# Minibinder mutations against transcription factor E

The target is transcription factor E from Thermoprotei.

Target sequence: MYGDTARKVIEHIIESGGSAPEETLGRDAGVKSNEARKILQKLANEALLTCRGKKVGDKVLHFWTLNLDQVEGILVNRLKRTREKLETLLKYEEENILYECPTCGRKYTLDNALDNDFRCPYDDTILMETNKEEIIELLKKKIKEIDDELRKLGVRVA

Starting binder: NREEEKFEMYLAYFIFLLLKYRGASRESLKRAAKLFMTHLRVFGVKEEEIKRVAREFKDKLSQ

Predicted starting complex, target first:
Amino acid sequence: MYGDTARKVIEHIIESGGSAPEETLGRDAGVKSNEARKILQKLANEALLTCRGKKVGDKVLHFWTLNLDQVEGILVNRLKRTREKLETLLKYEEENILYECPTCGRKYTLDNALDNDFRCPYDDTILMETNKEEIIELLKKKIKEIDDELRKLGVRVA
Amino acid sequence: NREEEKFEMYLAYFIFLLLKYRGASRESLKRAAKLFMTHLRVFGVKEEEIKRVAREFKDKLSQ
Repeated sequence: MYGDTARKVIEHIIESGGSAPEETLGRDAGVKSNEARKILQKLANEALLTCRGKKVGDKVLHFWTLNLDQVEGILVNRLKRTREKLETLLKYEEENILYECPTCGRKYTLDNALDNDFRCPYDDTILMETNKEEIIELLKKKIKEIDDELRKLGVRVA
Repeated sequence: NREEEKFEMYLAYFIFLLLKYRGASRESLKRAAKLFMTHLRVFGVKEEEIKRVAREFKDKLSQ
């Protein structure tokens, strides 16, 4: 369901040799034209596609073409964003003692847990301290994996 | 936001296919898939949806 239209649009462009006209894309990919257009614009905003007019007979068709020469740059940018989020999560885990309600899964800081006598304010379940050291170790491992991939792509990481 | 989550999954899938289309090695594709799953997880995508995306990557590696 979700992503089905995007998958069809992307796969059609690839199967068409990397470029396809917008005017027939919906029919040819088996999706609604307005939904295909939304996907094309979102991908163009990420620099994955470019659109240009091309005269075909006495009409101008709008061809959407893959930006293959920018794939490494896009991958680098997304890895950097992932790394930033992991660093934020790591800092939060390092700076806080966290408790969790085993019933609803809500997390609380030590101060919030104290204010509620170590009980979830929504279901009165006794709160349990999270395994902070295990979470920190996992986050550091994932950051290292991203740094290793960035280095393979030619990005300096300190 | 559900619409932003859906787009992030589409984008991960699209980048994976572009790497494959460019002739990235099977090992490079496996590494990219793992990193995309990590990205989706930290973006807040639920594990059941991430498993669905993982199956799509696995299927494409078999082709």

All structures and outcomes here are computed predictions, not experimental measurements.

## 1. Phe14Met

Phe14, in the binder's first helix, packs against target Ile10, Leu43, Leu48, Leu49 and Leu66. Our calculations indicate that Phe14Met strongly favors complex formation, and it is carried forward. Met14 touches only target Ala6 and Ile10, while binder Leu18 gains target Leu48 and a backbone hydrogen bond links binder Glu8 to target Arg78. Flexible methionine may let the helix settle against this hydrophobic patch better than a rigid ring does.

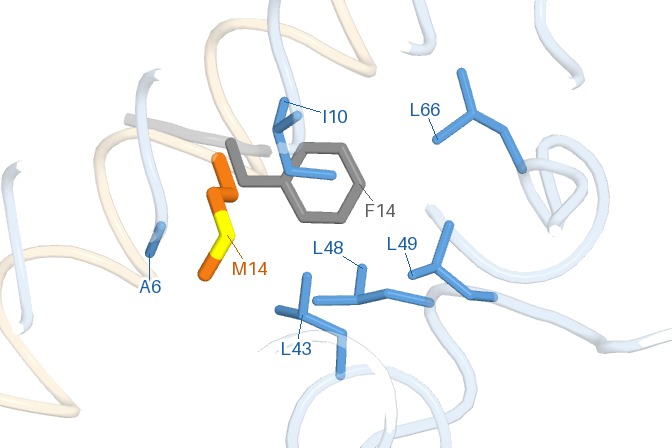
Phe14Met with target Ala6, Ile10, Leu43, Leu48, Leu49 and Leu66, showing the old side chain in gray, the new in orange and target residues in blue. Only one of the repeated predictions is pictured each time, with dashes for its possible hydrogen bonds; the text counts only contacts that most of the models share.

## 2. Leu17Trp + Lys34Gln

Binder Leu17 grazes target Ile10, Glu11 and Ile14, and Lys34, in the second helix, forms a salt bridge with target Glu145. The candidate is likely a much poorer binder than the best design so far, and is dropped. Trp17 packs against target Ile14, but Gln34 finds no lasting partner. Either the added bulk or the lost charge pair could be responsible.

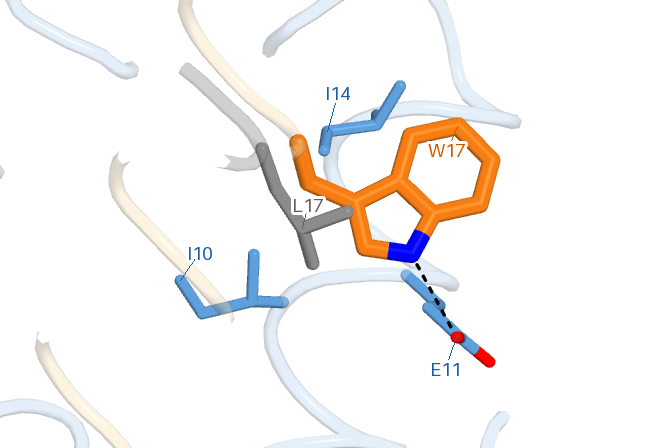
Leu17Trp beside target Ile10, Glu11 and Ile14.

## 3. Glu8Gln + Ile15Trp

In the first helix, binder Glu8 forms salt bridges with target Arg78 and Arg81, and Ile15 rests on target Ile74. Against the best design so far, the prediction is far worse, so neither mutation stays. No reliable binding arrangement emerges. Glutamine removes the negative charge and tryptophan may crowd the interface, but their effects cannot be separated.

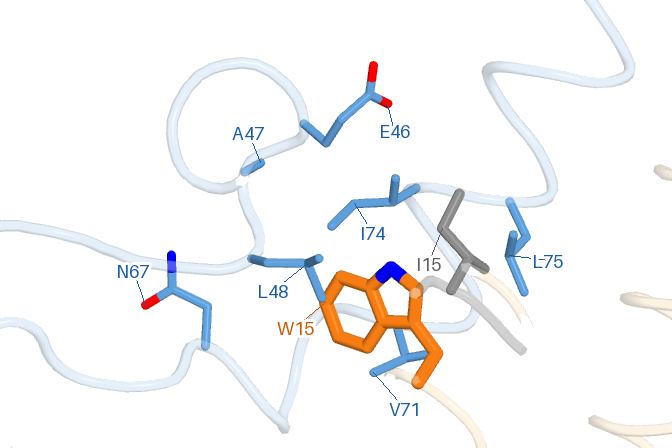
Ile15Trp near target Leu48, Val71, Ile74 and Leu75.

## 4. Glu3Arg + Arg22Glu

Binder Glu3 has no persistent target contact. Arg22 lies against target Leu68 and Val71, hydrogen-bonds to the Leu68 backbone and pairs with target Glu72. Together these charge reversals are expected to weaken binding greatly, and both are discarded. The binder's placement becomes uncertain. Glutamate at 22 would face another acid, a plausible cause, although Glu3Arg may contribute.

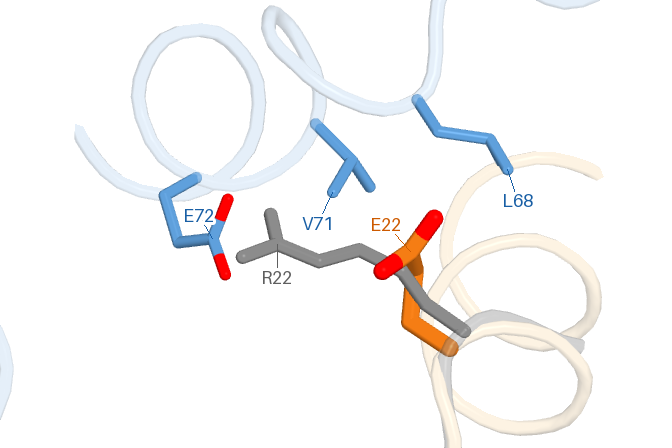
Arg22Glu, overlaid on the earlier design's pose, with target Leu68, Val71 and Glu72.

## 5. Glu8Ser

This candidate changes only binder Glu8, the partner of target Arg78 and Arg81. Built from the best design so far, it is predicted to bind far more weakly and is set aside. No dependable complex is modelled. Serine is short and neutral, so the result suggests that an acid reaching these arginines helps anchor the first helix.

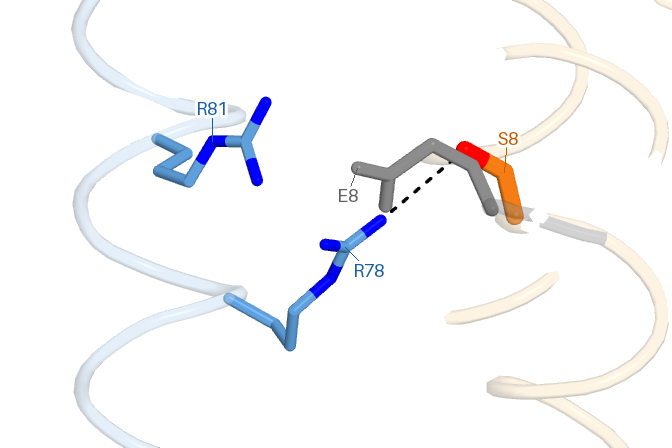
Glu8Ser beside target Arg78 and Arg81.

## 6. Phe43Met

Phe43, in the binder's second helix, packs against target Lys85. Our calculations indicate that Phe43Met disfavors complex formation, so phenylalanine stays. Met43 makes no sustained target contact, and new packing by binder Leu11 and Leu18 does not compensate. A flat ring probably offers the lysine's hydrocarbon stem a better resting surface.

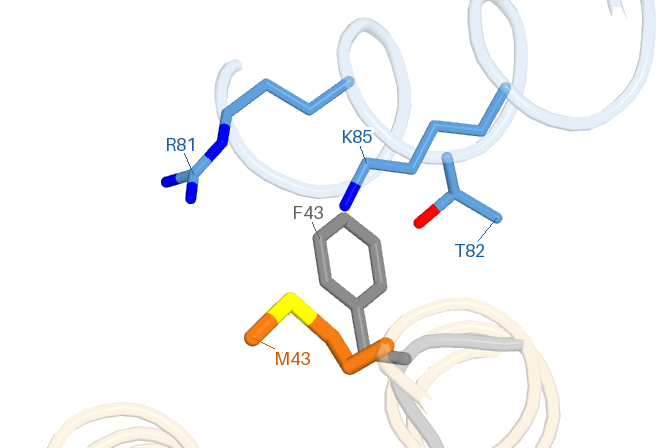
Phe43Met near target Arg81, Thr82 and Lys85.

## 7. Leu35Ile

Binder Leu35, also in the second helix, touches target Leu79, Glu145, Ile146 and Glu149. With isoleucine here, the candidate is likely a far poorer binder, and is not kept. Ile35 retains target Leu79 and Glu149 but loses the other two. Branching closer to the backbone seems to fit less well, despite identical size and similar hydrophobicity.

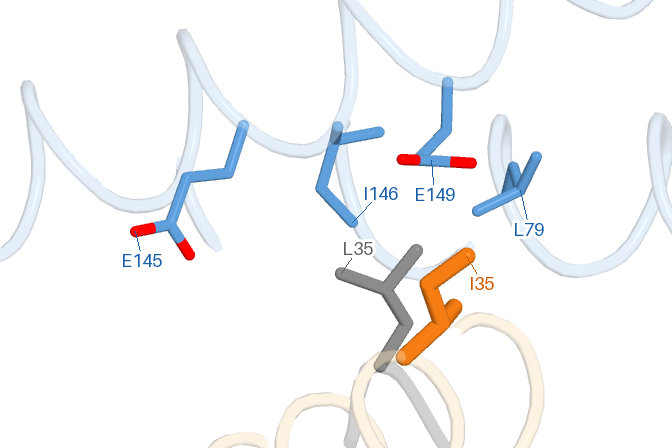
Leu35Ile among target Leu79, Glu145, Ile146 and Glu149.

## 8. Leu11Val + Ala32Ile

Binder Leu11 only brushes target Glu46, Leu48 and Arg78, while Ala32 has no regular partner. The pair is predicted to improve on the best design so far, and both carry forward. Val11 packs against target Leu48 and Arg78, Ile32 reaches target Leu75, and binder Met14 adds target Leu48 and Leu49. Trimming one helix and filling out the other may improve the fit. The backbone hydrogen bond between binder Glu8 and target Arg78 disappears, so it seems dispensable.

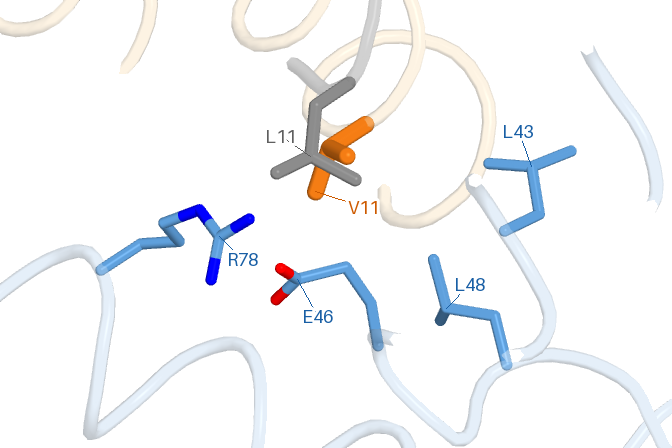
Leu11Val with target Leu43, Glu46, Leu48 and Arg78.

## 9. Leu19Ile + Arg31Lys

Binder Leu19 rests on target Val71. Arg31 forms a salt bridge with target Glu149 and lies against the similarly charged target Lys152. These two mutations are expected to worsen binding sharply, and are dropped. The binder adopts a different pose, with Ile19 on target Ile14 and Leu68 and Lys31 lacking a stable partner. Conserving chemical class evidently need not conserve geometry, though either mutation could drive the move.

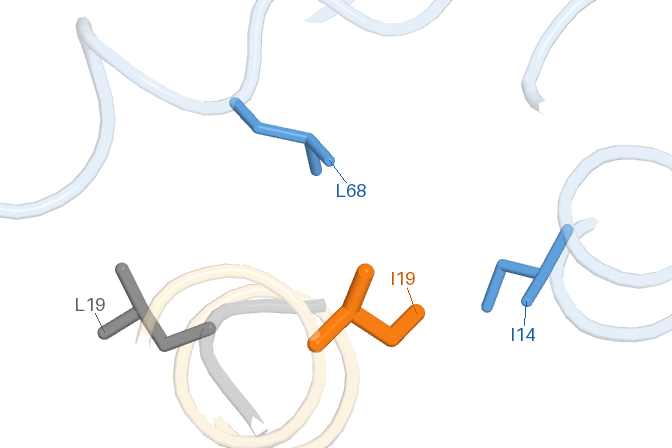
Leu19Ile, with the old binder overlaid on the new pose, near target Ile14 and Leu68.

## 10. Met14Trp + Thr38Glu

Binder Met14 now contacts target Ile10, Leu43, Leu48 and Leu49, and Thr38 touches target Leu86. The resulting candidate is modelled as weaker than the best design so far, which stands. Trp14 exchanges target Leu49 for Ala6, while Glu38 leaves target Leu86 and forms a salt bridge with target Lys142. A poorer fit for rings at 14 would agree with the first candidate, but Thr38Glu could also be responsible.

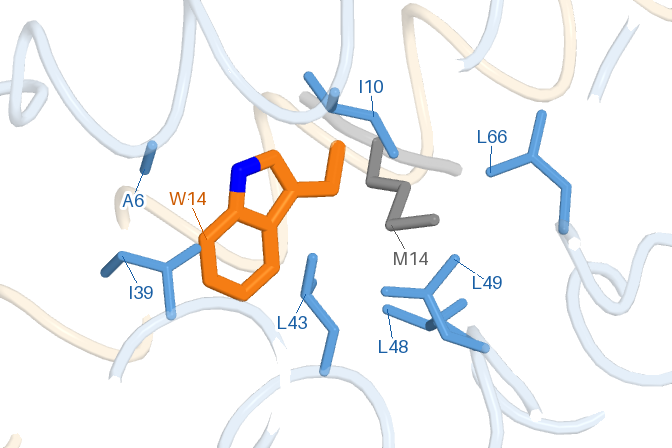
Met14Trp among target Ala6, Ile10, Ile39, Leu43, Leu48, Leu49 and Leu66.

## 11. Leu18Ala + Tyr21Lys

Late in the first helix, binder Leu18 touches target Leu66, Leu68 and Val71, and Tyr21 touches target Ile14 and Leu68. Our calculations indicate that the pair favors complex formation, and both are retained. Ala18 still meets target Leu66 and Val71, Lys21 lies against target Gly17 and Leu68, and binder Tyr13 gains packing on target Ile10 and Glu11. Less bulk may let the helix seat better, though neither mutation is tested alone.

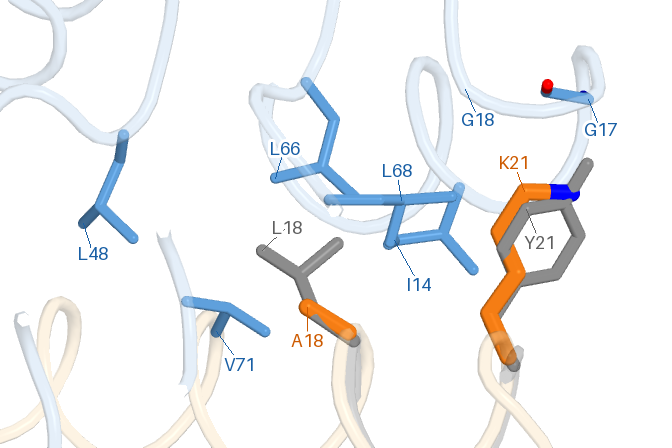
Leu18Ala + Tyr21Lys near target Ile14, Gly17, Leu66, Leu68 and Val71.

## 12. Glu56Arg

Glu56, in the binder's third helix, makes marginal contact with target Arg7. With arginine here, the candidate is likely a poorer binder, so glutamate remains. Arg56 has no consistent partner and the pose shifts, separating binder Phe7 from target Glu46 and binder Tyr10 from target Tyr2. Repulsion from target Arg7 is possible, but so faint a contact explains little.

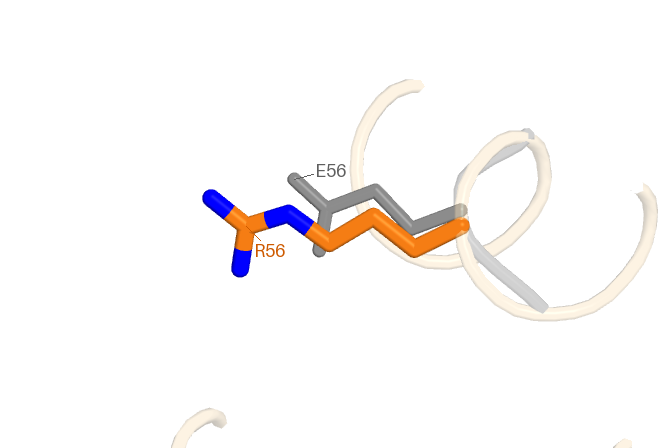
Glu56Arg, with the old binder overlaid on the new pose and no target residue close enough to draw.

## 13. Lys34Arg + His39Ala

Binder Lys34 pairs with target Glu145, close to target Lys142. His39 packs against target Arg78 and Thr82 and hydrogen-bonds to the latter. Compared with the best design so far, the prediction is far worse, and neither mutation is kept. Arg34 loses the salt bridge despite keeping its charge, and Ala39 retains only packing on target Thr82. Losing either polar anchor could loosen the second helix.

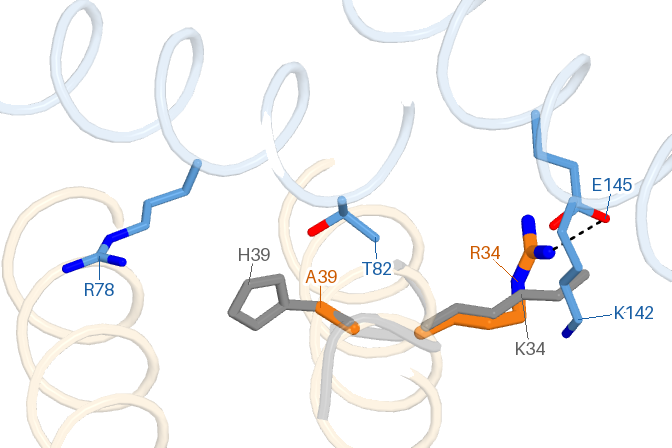
Lys34Arg + His39Ala with target Arg78, Thr82, Lys142 and Glu145.

## 14. Arg31Tyr + Glu56Asp

Binder Arg31 pairs with target Glu149 and touches target Lys152, while Glu56 skims target Arg7. These mutations are expected to impair binding severely, and are discarded. No trustworthy pose is found. Tyrosine cannot replace the salt bridge, which may matter more than shortening a peripheral acid, but neither effect is isolated.

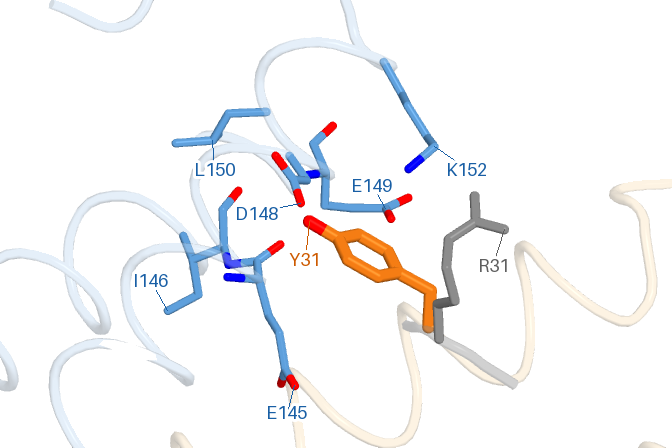
Arg31Tyr, overlaid on the earlier design's pose, near target Glu145, Ile146, Glu149 and Lys152.

## 15. Phe7His + His39Arg

Binder Phe7 packs against target Lys42 and Glu46, and His39 meets target Arg78 and Thr82. The candidate is predicted to bind more strongly than the best design so far, and replaces it. His7 hydrogen-bonds to target Glu46. Arg39 keeps the hydrogen bond to target Thr82 and adds one to the backbone of target Arg78, while binder Tyr10 gains target Ile39 and Leu43. Together, the new contacts may outweigh the repulsion between the two arginines.

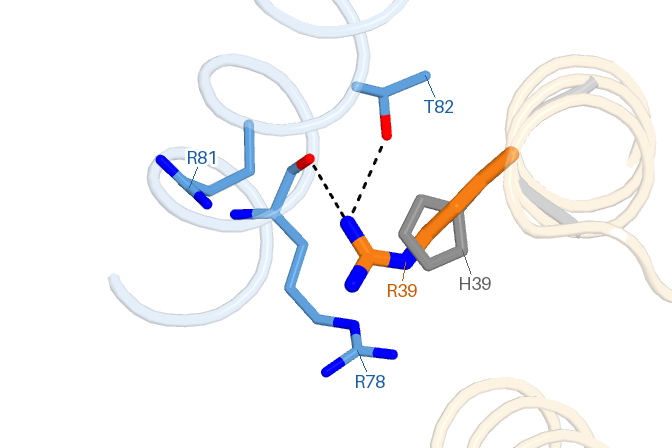
His39Arg beside target Arg78, Arg81 and Thr82.

## 16. His7Arg + Leu19Ser

Binder His7 hydrogen-bonds to target Glu46, and Leu19 covers target Val71. Our calculations indicate that the pair strongly disfavors complex formation, so both are dropped. The binder has no well-defined placement. Arginine could pair with target Glu46 but might be repelled by target Lys42, and serine gives up hydrophobic packing. Either could contribute.

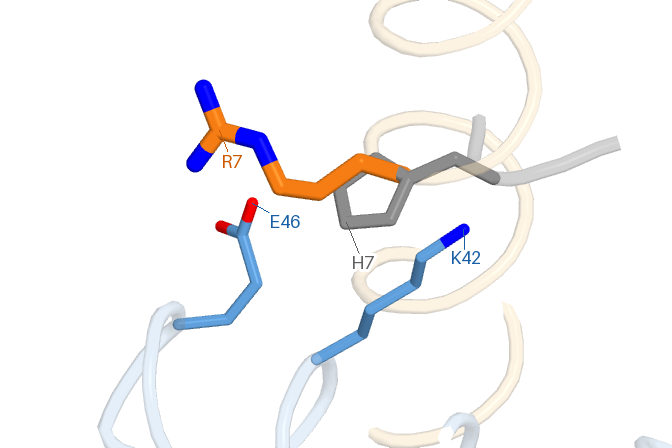
His7Arg, overlaid on the earlier design's pose, with target Lys42 and Glu46.

## 17. Glu8Lys + Glu49Arg

Binder Glu8 forms a salt bridge with target Arg78, and Glu49, in the third helix, grazes target Met1. The candidate is likely a much poorer binder, and is set aside. The pose shifts: Lys8 pairs with target Glu46, binder His7 loses that partner, and Arg49 has no steady one. Glu8Ser suggests that losing the acid at 8 could alone account for the decline.

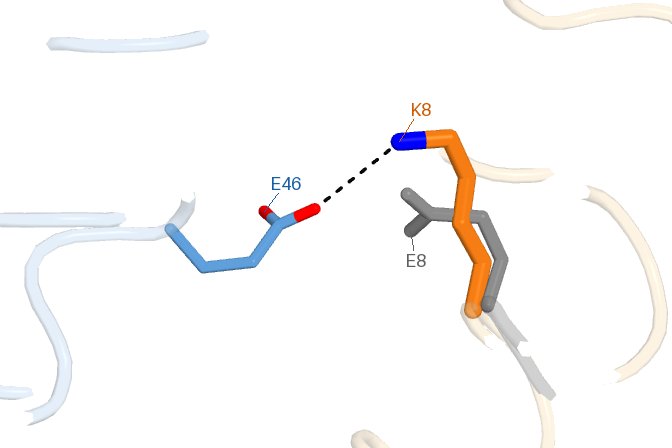
Glu8Lys, with the old binder overlaid on the new pose, beside target Glu46.

## The best design

The overall best is candidate 15, carrying Phe7His + Leu11Val + Phe14Met + Leu18Ala + Tyr21Lys + Ala32Ile + His39Arg. It is predicted to bind far better than the starting design, with a confidently modelled interface.

Final binder: NREEEKHEMYVAYMIFLALKKRGASRESLKRIAKLFMTRLRVFGVKEEEIKRVAREFKDKLSQ

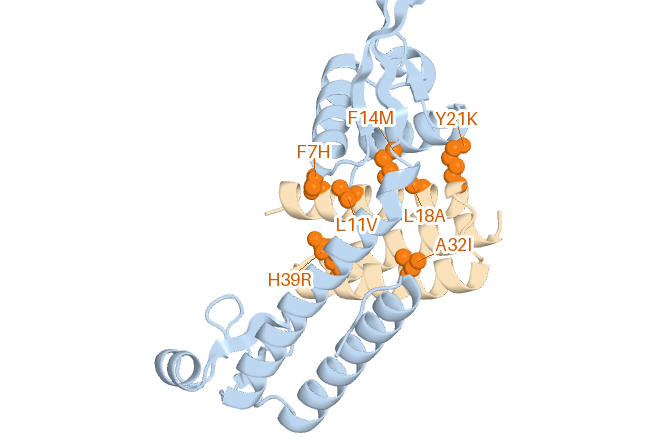
The final complex, with the target pale blue, the binder pale orange and side chains that differ from the start as orange spheres.

## What the target wants

The predictions favor a hydrophobic face of modest bulk on the binder's first helix. Flexible Met14, against target Ile10, Leu43, Leu48 and Leu49, is the only improvement traced to a single mutation. Binder Tyr10, Ile15 and Leu19 extend this face, and the smaller Val11 and Ala18 and slender Lys21 are favored as parts of pairs.

On the second helix, the predictions favor Leu35 against target Leu79 and Ile146, and aromatic Phe43 against target Lys85. Binder Ile32, introduced in a pair, adds packing on target Leu75.

Among polar positions, the clearest predicted need is an acid at binder position 8, facing target Arg78. Paired mutations also support keeping binder Arg22, Arg31 and Lys34 opposite target Glu72, Glu149 and Glu145, and placing hydrogen-bond donors at 7 and 39 for target Glu46 and Thr82.

The predictions argue against removing the charge at 8, placing arginine at 56, or assuming that similar side chains are interchangeable at 35 and 43. Tryptophan at 14, 15 or 17 also appears unfavorable, though each is tested only alongside another mutation.